The starting design was a 118-residue nanobody, modelled against a BrnT family toxin from Pseudomonadota with all three CDRs touching a patch of strands, a helix and nearby loops.

Target sequence: MDYEFDLSKDESNLDKHGLSLAEAEGFEWEAAVVREDTRKQYAEQRFEATGYIGERLHVMVYCLRPDAVRVISLRKANTREVKRYAET

Starting nanobody: EVKLVESGGGLVQPGGSLRLSCAASGFFIGLYVLGWYRQTPGKQRDLVADIANASNINYGDSVKGRFTISRDNTKNTVYLQMNSLKPEDTAVYYCAAKPLGLSEYQYWGQGTQVTVSS

Predicted starting complex, target first:
């Protein structure tokens, strides 16, 4: 499985969240919770996954391609999201 | 090209066992819910089992305790172990895949016939 992202999105994510989108390669999908992101009418379906990178819970927004994950944003989960994940 | 290819169907006596396999190509199954459905002529496809991960597995009521779904992401393959087969399990069995987070299946296999008969 390949990960891809736009350089402009990577720069924006680093500025906003202190994380490169390249760190998405460490994302642990086995225990991830995924939902469709319907907050806007996007040109391409977006998904929101909550899961671990290392020992810390993260939230990734992505588009799904047959052979790749196109990463849109990546950030650490906030306290509310950690509590919600623990209840799943 | 995305493909799902079922194998392992056949003729078996009541009380027997079969193991179905579904090999996926053109996509990585790890980001999908995988499912087995079955259909008899003139009827809709019924859920047999689906699996998102080891902790999120669903079975149809008529197969609980007899069938086991599993997946091997390293082989890009999903399995259905069918034990204690009954004549009413006779059907075409289809493999299907949908992205995690969606409710509608995007990919379907061609089906494999399972016949349980004396």
């Amino acid at each position: 499985m390949d990960y891809e992202f736009d350089l402009s999105k990577d720069e924006s994510n680093l500025d906003k969240h202190g994380l490169s989108l390249a760190e998405a390669e460490g994302f642990e999908w086995e225990a991830a919770v995924v939902r469709e992101d319907t907050r806007k009418q996007y040109a391409e379906q977006r998904f929101e996954a909550t899961g671990y990178i290392g020992e810390r819970l993260h939230v990734m927004v992505y588009c799904l391609r047959p052979d790749a994950v196109r990463v849109i944003s990546l950030r650490k989960a906030n306290t509310r999201e950690v509590k919600r994940y623990a209840e799943t | 090209e995305v493909k799902l290819v079922e194998s392992g169907g056949g003729l078996v006596q009541p009380g027997g066992s079969l193991r179905l396999s579904c090999a996926a190509s053109g996509f990585f199954i790890g980001l999908y819910v995988l499912g087995w459905y079955r259909q008899t002529p003139g009827k809709q496809r019924d859920l047999v089992a689906d699996i998102a991960n080891a902790s999120n597995i669903n079975y149809g009521d008529s197969v609980k305790g007899r069938f086991t779904i599993s997946r091997d992401n390293t082989k890009n393959t999903v399995y259905l172990q069918m034990n204690s087969l009954k004549p009413e399990d006779t059907a075409v069995y289809y493999c299907a895949a949908k992205p995690l987070g969606l409710s509608e299946y995007q990919y379907w296999g061609q089906g494999t016939q399972v016949t349980v008969s004396s």

Nothing here was measured: the structures and the effects on binding all came from a predictive model. Numbering runs sequentially along each chain and follows no antibody scheme.

In CDR1, F27 lay against target P66, while F28 touched target M1 and shared a backbone hydrogen bond with P66. Binder L31 nestled among target M1, W29 and L64, and binder Y32 also leaned on L64. From CDR2, N53 hydrogen-bonded to the backbone of target E30. In CDR3, P99 covered target F47 and L64, L100 met target V34, and L102 rested on target E36 and F47. Each variant was built on the best design so far, the template.

Introducing F27P was predicted to lower binding sharply. The phenylalanine had lain on target P66, and with proline there the nanobody could not be placed reliably. Proline both removes the aromatic ring and constrains the backbone, and either could have unsettled CDR1.

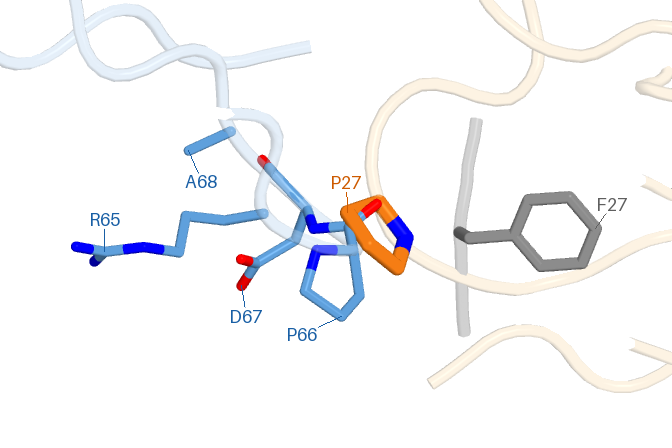
F27P laid onto the template's pose near target R65, P66 and D67, with the old side chain gray, the new one orange and target residues blue. Only one of the repeated predictions is pictured each time, with dashes for its possible hydrogen bonds; the description keeps to bonds found in a majority of the models.

The Q106P variant lost much of its predicted affinity. This CDR3 glutamine had only grazed target Q45, yet the variant had no dependable pose. So slight a contact hardly explains that, and proline may instead have distorted the base of the loop.

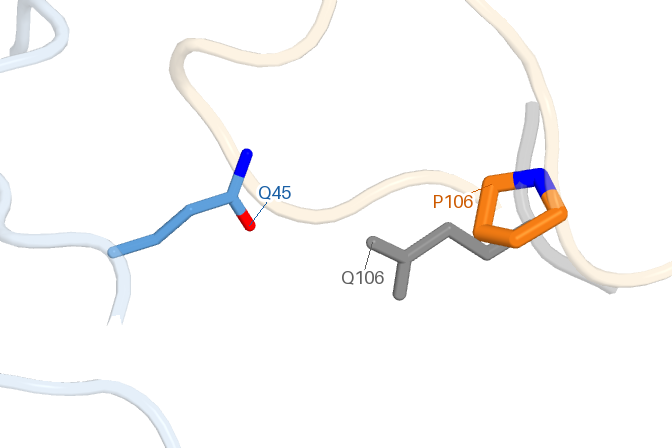
Q106P laid onto the template's pose beside target Q45.

The Y107L change seemed, in the model, to hurt badly. The tyrosine had merely brushed target P66, but with leucine the docking became uncertain. The contacts offer little explanation; perhaps the ring supported CDR3 itself.

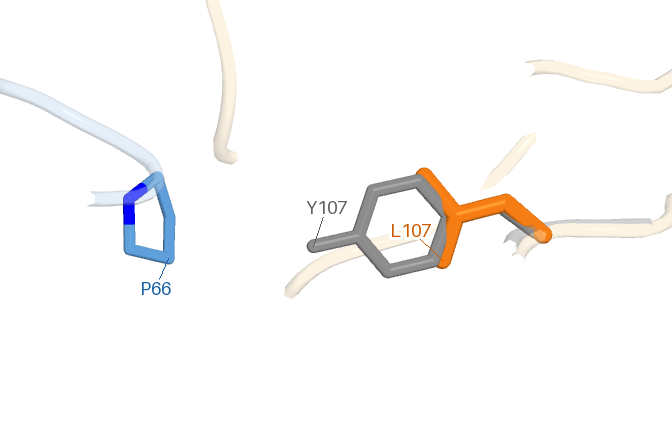
Y107L superimposed on the template's pose near target P66.

Variant F27M/N53K/L100F/G101R showed a large loss in computed affinity. It altered the residues touching target P66, E30 and V34, and put arginine where a glycine had skirted target V34, R35 and E36. No credible complex emerged, and with all three loops changed, no single substitution can be blamed.

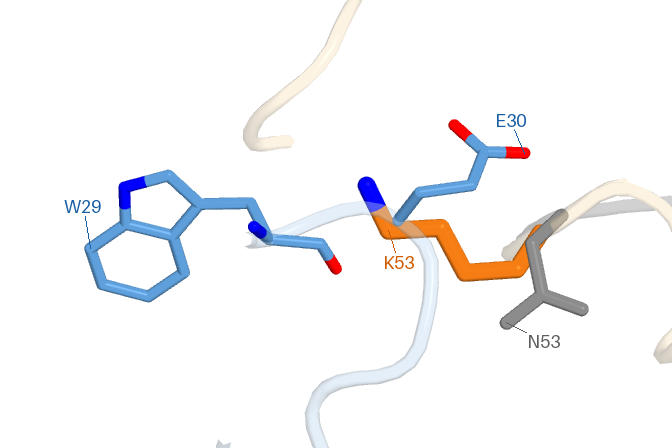
N53K, with the variant laid onto the template's pose, beside target W29 and E30.

Y32W made the binder far inferior to the template in predicted binding. Tyrosine had rested on target L64, whereas tryptophan gave no trustworthy placement. Aromatic character was evidently not enough, and the larger ring or the missing hydroxyl may have been responsible.

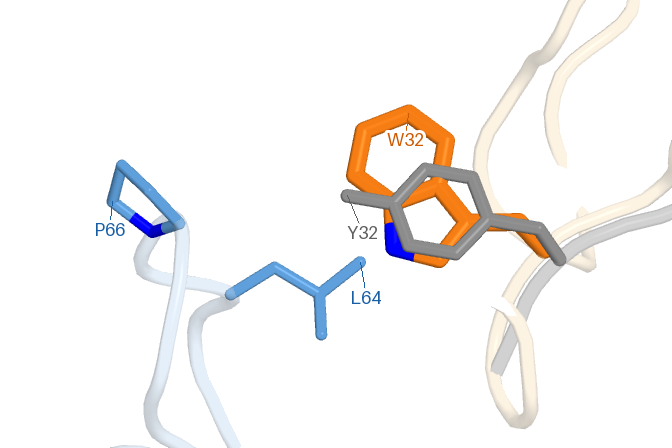
Y32W with target L64 and P66.

Introducing F27N/F28L/L31Y/Y32F lowered modelled binding steeply. These residues had formed CDR1's hydrophobic face against target M1, W29, L64 and P66, and their replacements yielded no convincing pose. The fit probably depended on particular shapes, though the individual effects cannot be separated.

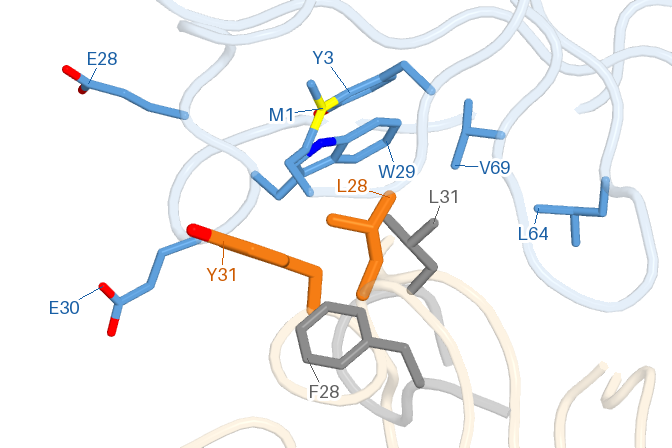
L31Y and F28L among target M1, W29, L64 and V69.

The L102G variant gained predicted affinity and became the template. Leucine had pressed against target E36 and F47, while glycine only just reached F47, so added packing at this position cannot explain the gain. Removing a greasy side chain from beside the E36 carboxylate may have helped, or glycine may have let CDR3 settle more comfortably.

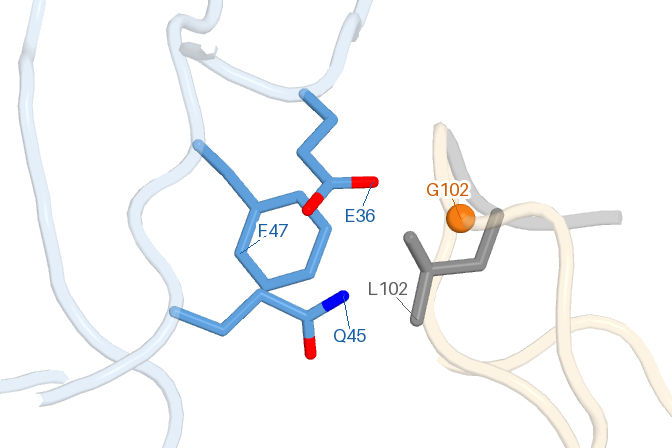
L102G with target E36, Q45 and F47.

The L100W change appeared to hurt predicted binding severely. Leucine had contacted target V34; tryptophan kept that contact and reached target W29 as well. Touching more of the target was therefore no guarantee of a better design, and the rigid indole presumably suited this spot less well than a smaller aliphatic group.

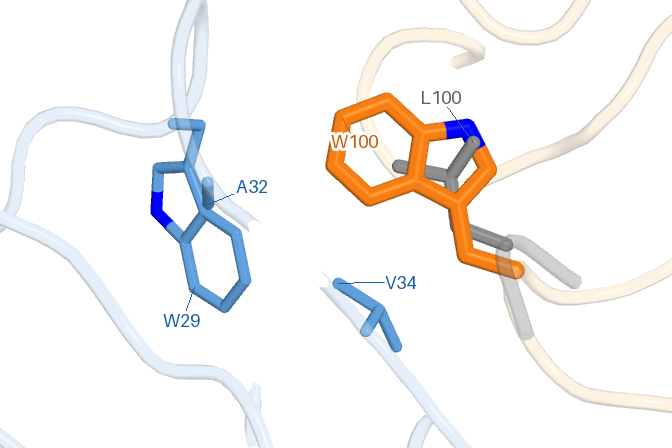
L100W with target W29, A32 and V34.

For variant Y32E, the computed result was a large loss in affinity. The ring that had covered target L64 gave way to a carboxylate, and no reliable pose remained. A charge is a poor partner for leucine, but since tryptophan had also failed, the position seemed to need something close to tyrosine in both shape and chemistry.

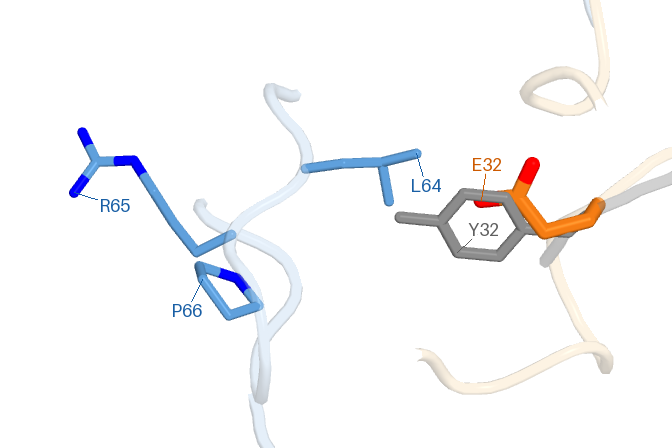
Y32E with target L64, R65 and P66.

Y32M/V33A/G102F/Q106D left the binder well below the template in expected affinity, without a secure pose. In the template, binder Y32 had touched target L64, G102 had grazed target F47, and Q106 had by now formed a hydrogen bond to target Q45, while the binder's V33 had no steady contact. Losing the tyrosine was a plausible cause, though it was not isolated here.

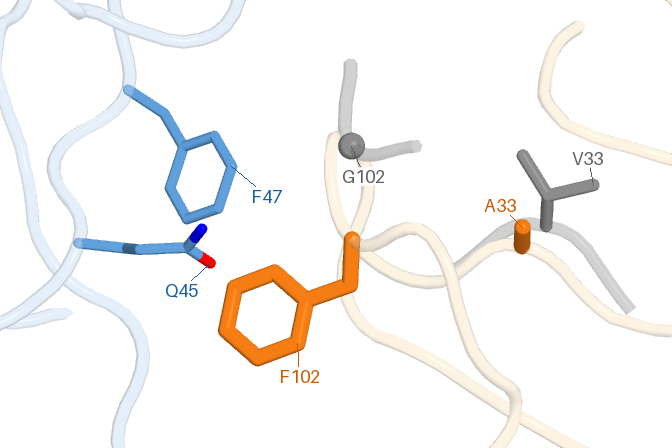
Binder substitutions G102F and V33A with target Q45 and F47.

Introducing G101F was predicted to weaken binding greatly. The glycine had passed lightly over target V34, R35, E36 and F47, and with phenylalanine the complex was no longer well defined. The loop probably ran too close to the target strand to admit a ring, or needed a backbone conformation that favors glycine.

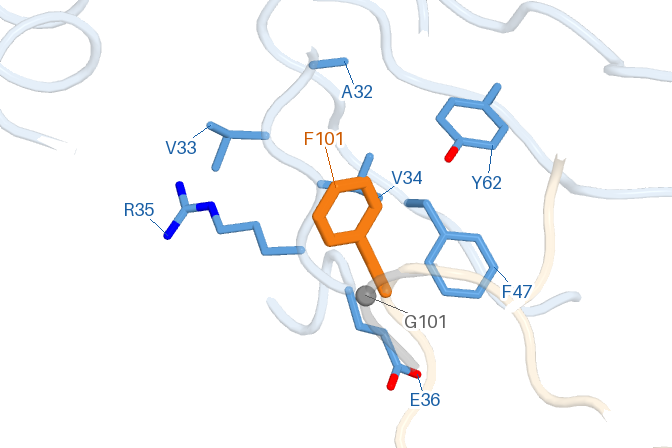
G101F laid onto the template's pose near target V34, R35, E36 and F47.

The Y32E/N53K/L100W/G102Y variant lost a great deal of modelled affinity and could not be docked convincingly. Binder Y32 and L100 had met target L64 and V34, while N53 and G102 had only skimmed target E30 and F47 in this template. Y32E and L100W had each been damaging alone, so the result said little about the other two substitutions.

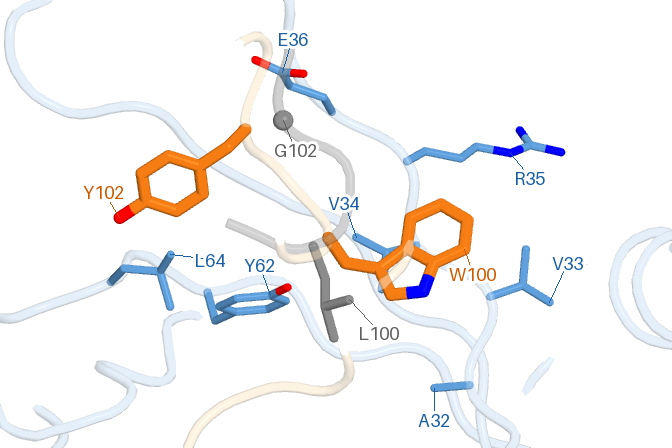
L100W and G102Y near target V34, R35, E36 and Y62.

The combined change G26Y/F27M/L31W/Y32V seemed very harmful in the prediction. Binder G26 and F27 had sat by target P66, L31 among target M1, W29 and L64, and Y32 against that same L64. The variant had no clear pose, which suggested again that hydrophobic residues were not interchangeable across CDR1.

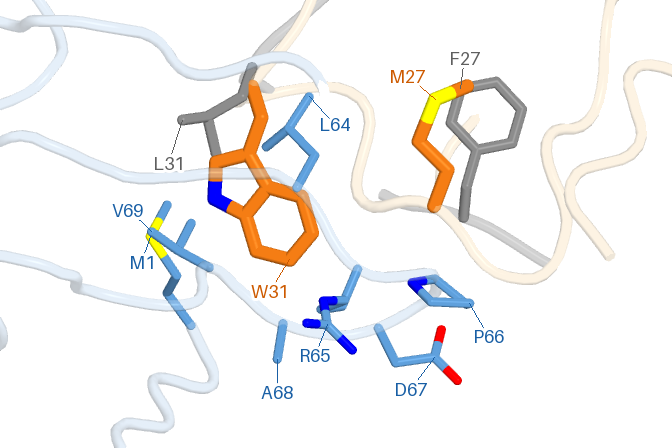
L31W and F27M with target M1, L64, P66 and V69.

Variant G26A/Y32E/A54I/L100F came out with a large drop in predicted affinity and no dependable placement. Binder G26 had scarcely reached target P66 and A54 had no stable partner, whereas Y32 and L100 had covered target L64 and V34. Y32E could have accounted for the loss by itself, masking whatever the others did.

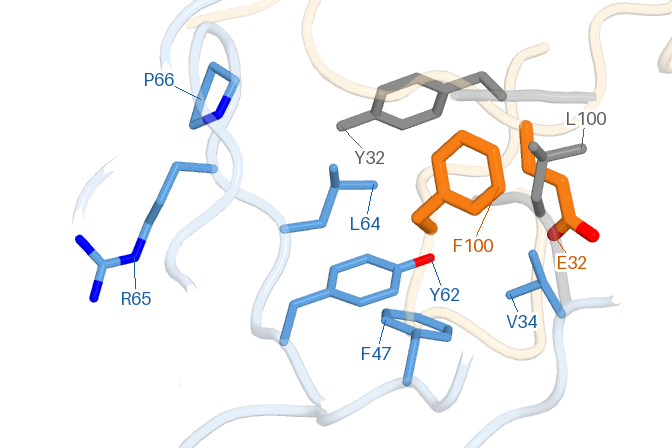
L100F and Y32E laid onto the template's pose near target V34, F47 and L64.

A54R made the binder far superior to the template in predicted binding, and was carried forward with L102G. Alanine had made no lasting contact. Arginine lay along target A31 and V33 and hydrogen-bonded to the backbone of T88, the target's C-terminal residue, while its own backbone bonded with target E30. Arginine suits such a site because its long aliphatic stem can cover small hydrophobic residues while its tip reaches a polar acceptor.

Next door, binder N53 now rested on target E30 and hydrogen-bonded to the backbone of target W29 and A32, although binder F28 lost its backbone bond to target P66. The gain probably reflected this closer seating of CDR2 as well as the arginine's own contacts.

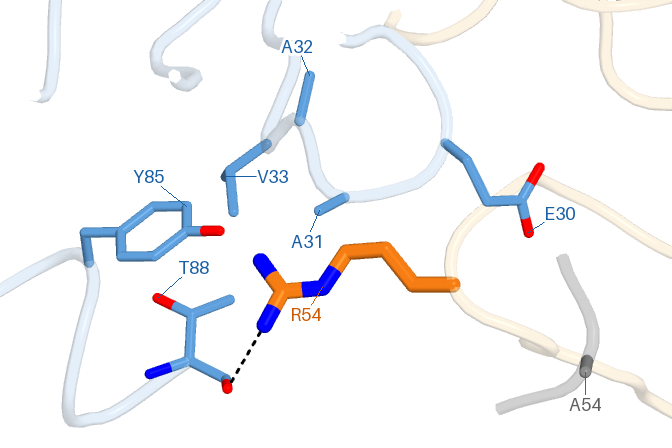
A54R, with the earlier binder laid onto the new pose, among target E30, A31, V33 and T88.

Introducing L31F/Y32W/N53Y/G102L cut computed binding heavily and left the pose unresolved. Larger aromatics replaced the CDR1 residues lying on target M1, W29 and L64, as well as the asparagine bonded to the target backbone, while leucine returned beside target E36 and F47. Earlier variants had already favored tyrosine at 32 and glycine at 102, so the effects of L31F and N53Y remained unknown.

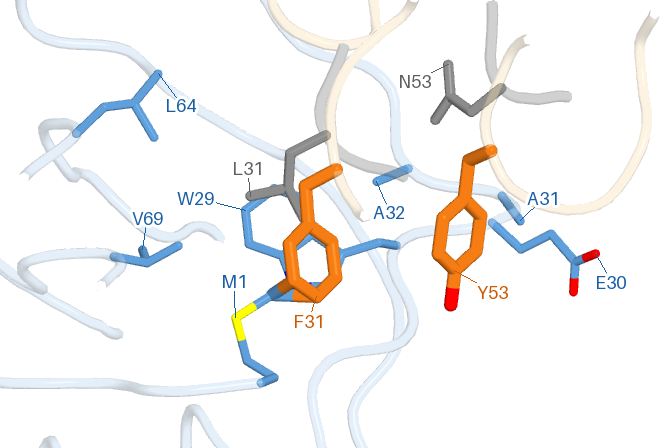
L31F and N53Y with target M1, W29, E30, A32 and L64.

The F28P/G30I/A52D/S55A variant gained affinity in the model and became the template. Proline kept the contact that phenylalanine had made with target M1, and isoleucine settled against target W29 and E30, where glycine had offered nothing steady. Binder position 52 had no consistent contact before or after, and position 55 gave up a faint one with target E30.

Elsewhere, binder V2 stopped packing against target P66, N53 stopped packing against target E30, and R54 lost its backbone-to-backbone bond with E30. New hydrophobic cover for target W29 is an appealing explanation for the net gain, but G30I was never tried alone, so the credit belongs to the set.

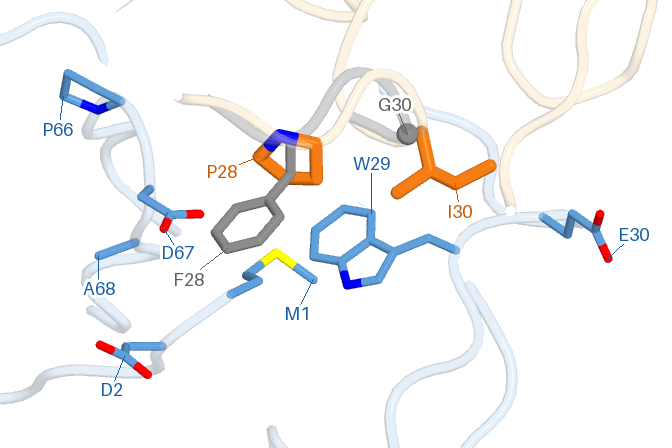
F28P and G30I with target M1, W29, E30 and P66.

The P99L change seemed to hurt predicted binding. Leucine still touched target F47 and L64, as proline had, but binder F27 came away from target P66 and binder L31 from target L64. The bulkier, less constrained residue may have shifted the nanobody enough to loosen CDR1.

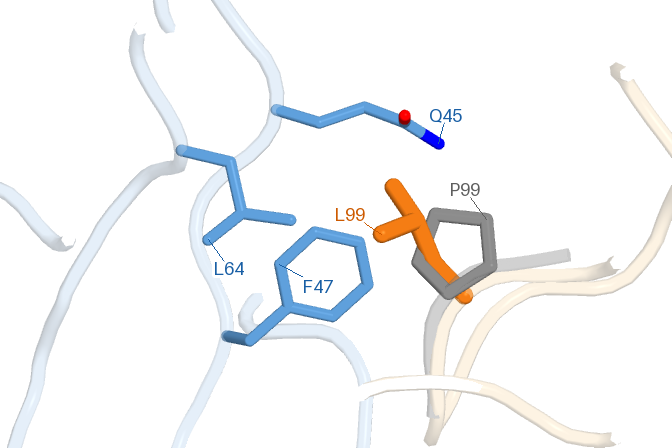
P99L with target Q45, F47 and L64.

Variant L100F gave a large loss in computed affinity. Phenylalanine met target V34 just as leucine had, but binder F27 lost its contact with target P66. Together with L100W, this suggested that a large aromatic here could be accommodated only at a cost to the overall fit.

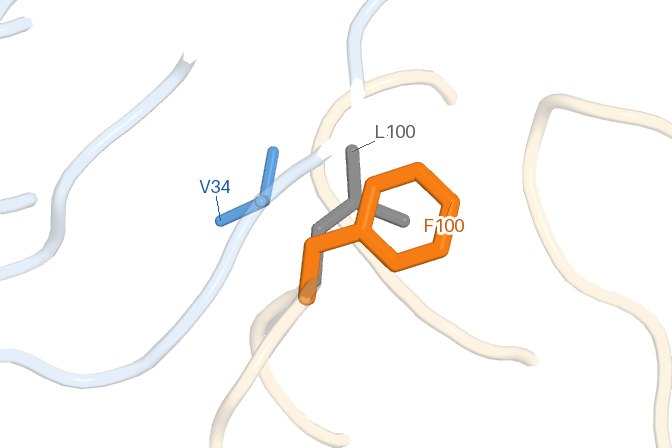
L100F with target V34.

The best design overall carried F28P/G30I/A52D/A54R/S55A/L102G. It had a confidently modelled interface and was predicted to bind far better than the starting nanobody.

Final nanobody: EVKLVESGGGLVQPGGSLRLSCAASGFPIILYVLGWYRQTPGKQRDLVADIDNRANINYGDSVKGRFTISRDNTKNTVYLQMNSLKPEDTAVYYCAAKPLGGSEYQYWGQGTQVTVSS

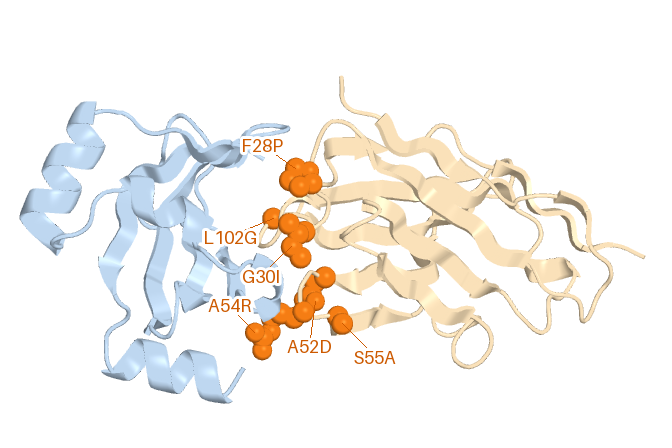
The final complex, with the target pale blue, the binder pale orange and side chains that differ from the start shown as orange spheres.

Against this target, the predictions favor closely fitted hydrophobic packing from CDR1 and CDR3, with CDR2 hydrogen-bonding to exposed backbone. In CDR1, that meant phenylalanine at 27 on target P66, leucine at 31 among target M1, W29 and L64, and tyrosine at 32 on L64. Proline at 28 and isoleucine at 30, favored as part of a group, covered target M1, W29 and E30. In CDR2, arginine at 54 gave the clearest predicted gain and ended up against target A31 and V33, bonded to the A31 backbone. Asparagine at 53 bonded to the backbone of target W29 and A32, and framework N73 added a hydrogen bond to target E30. CDR3 did best with compact residues: proline at 99 on target F47 and L64, leucine at 100 on target V34, and glycines at 101 and 102.

The predictions argue against large aromatics at binder positions 100 and 101, leucine at 99, 102 or 107, tryptophan or glutamate at 32, and proline at 27 or 106. They also favor caution with binder G101, Q106 and Y107, where single substitutions were costly even though the original residues had hardly touched the target.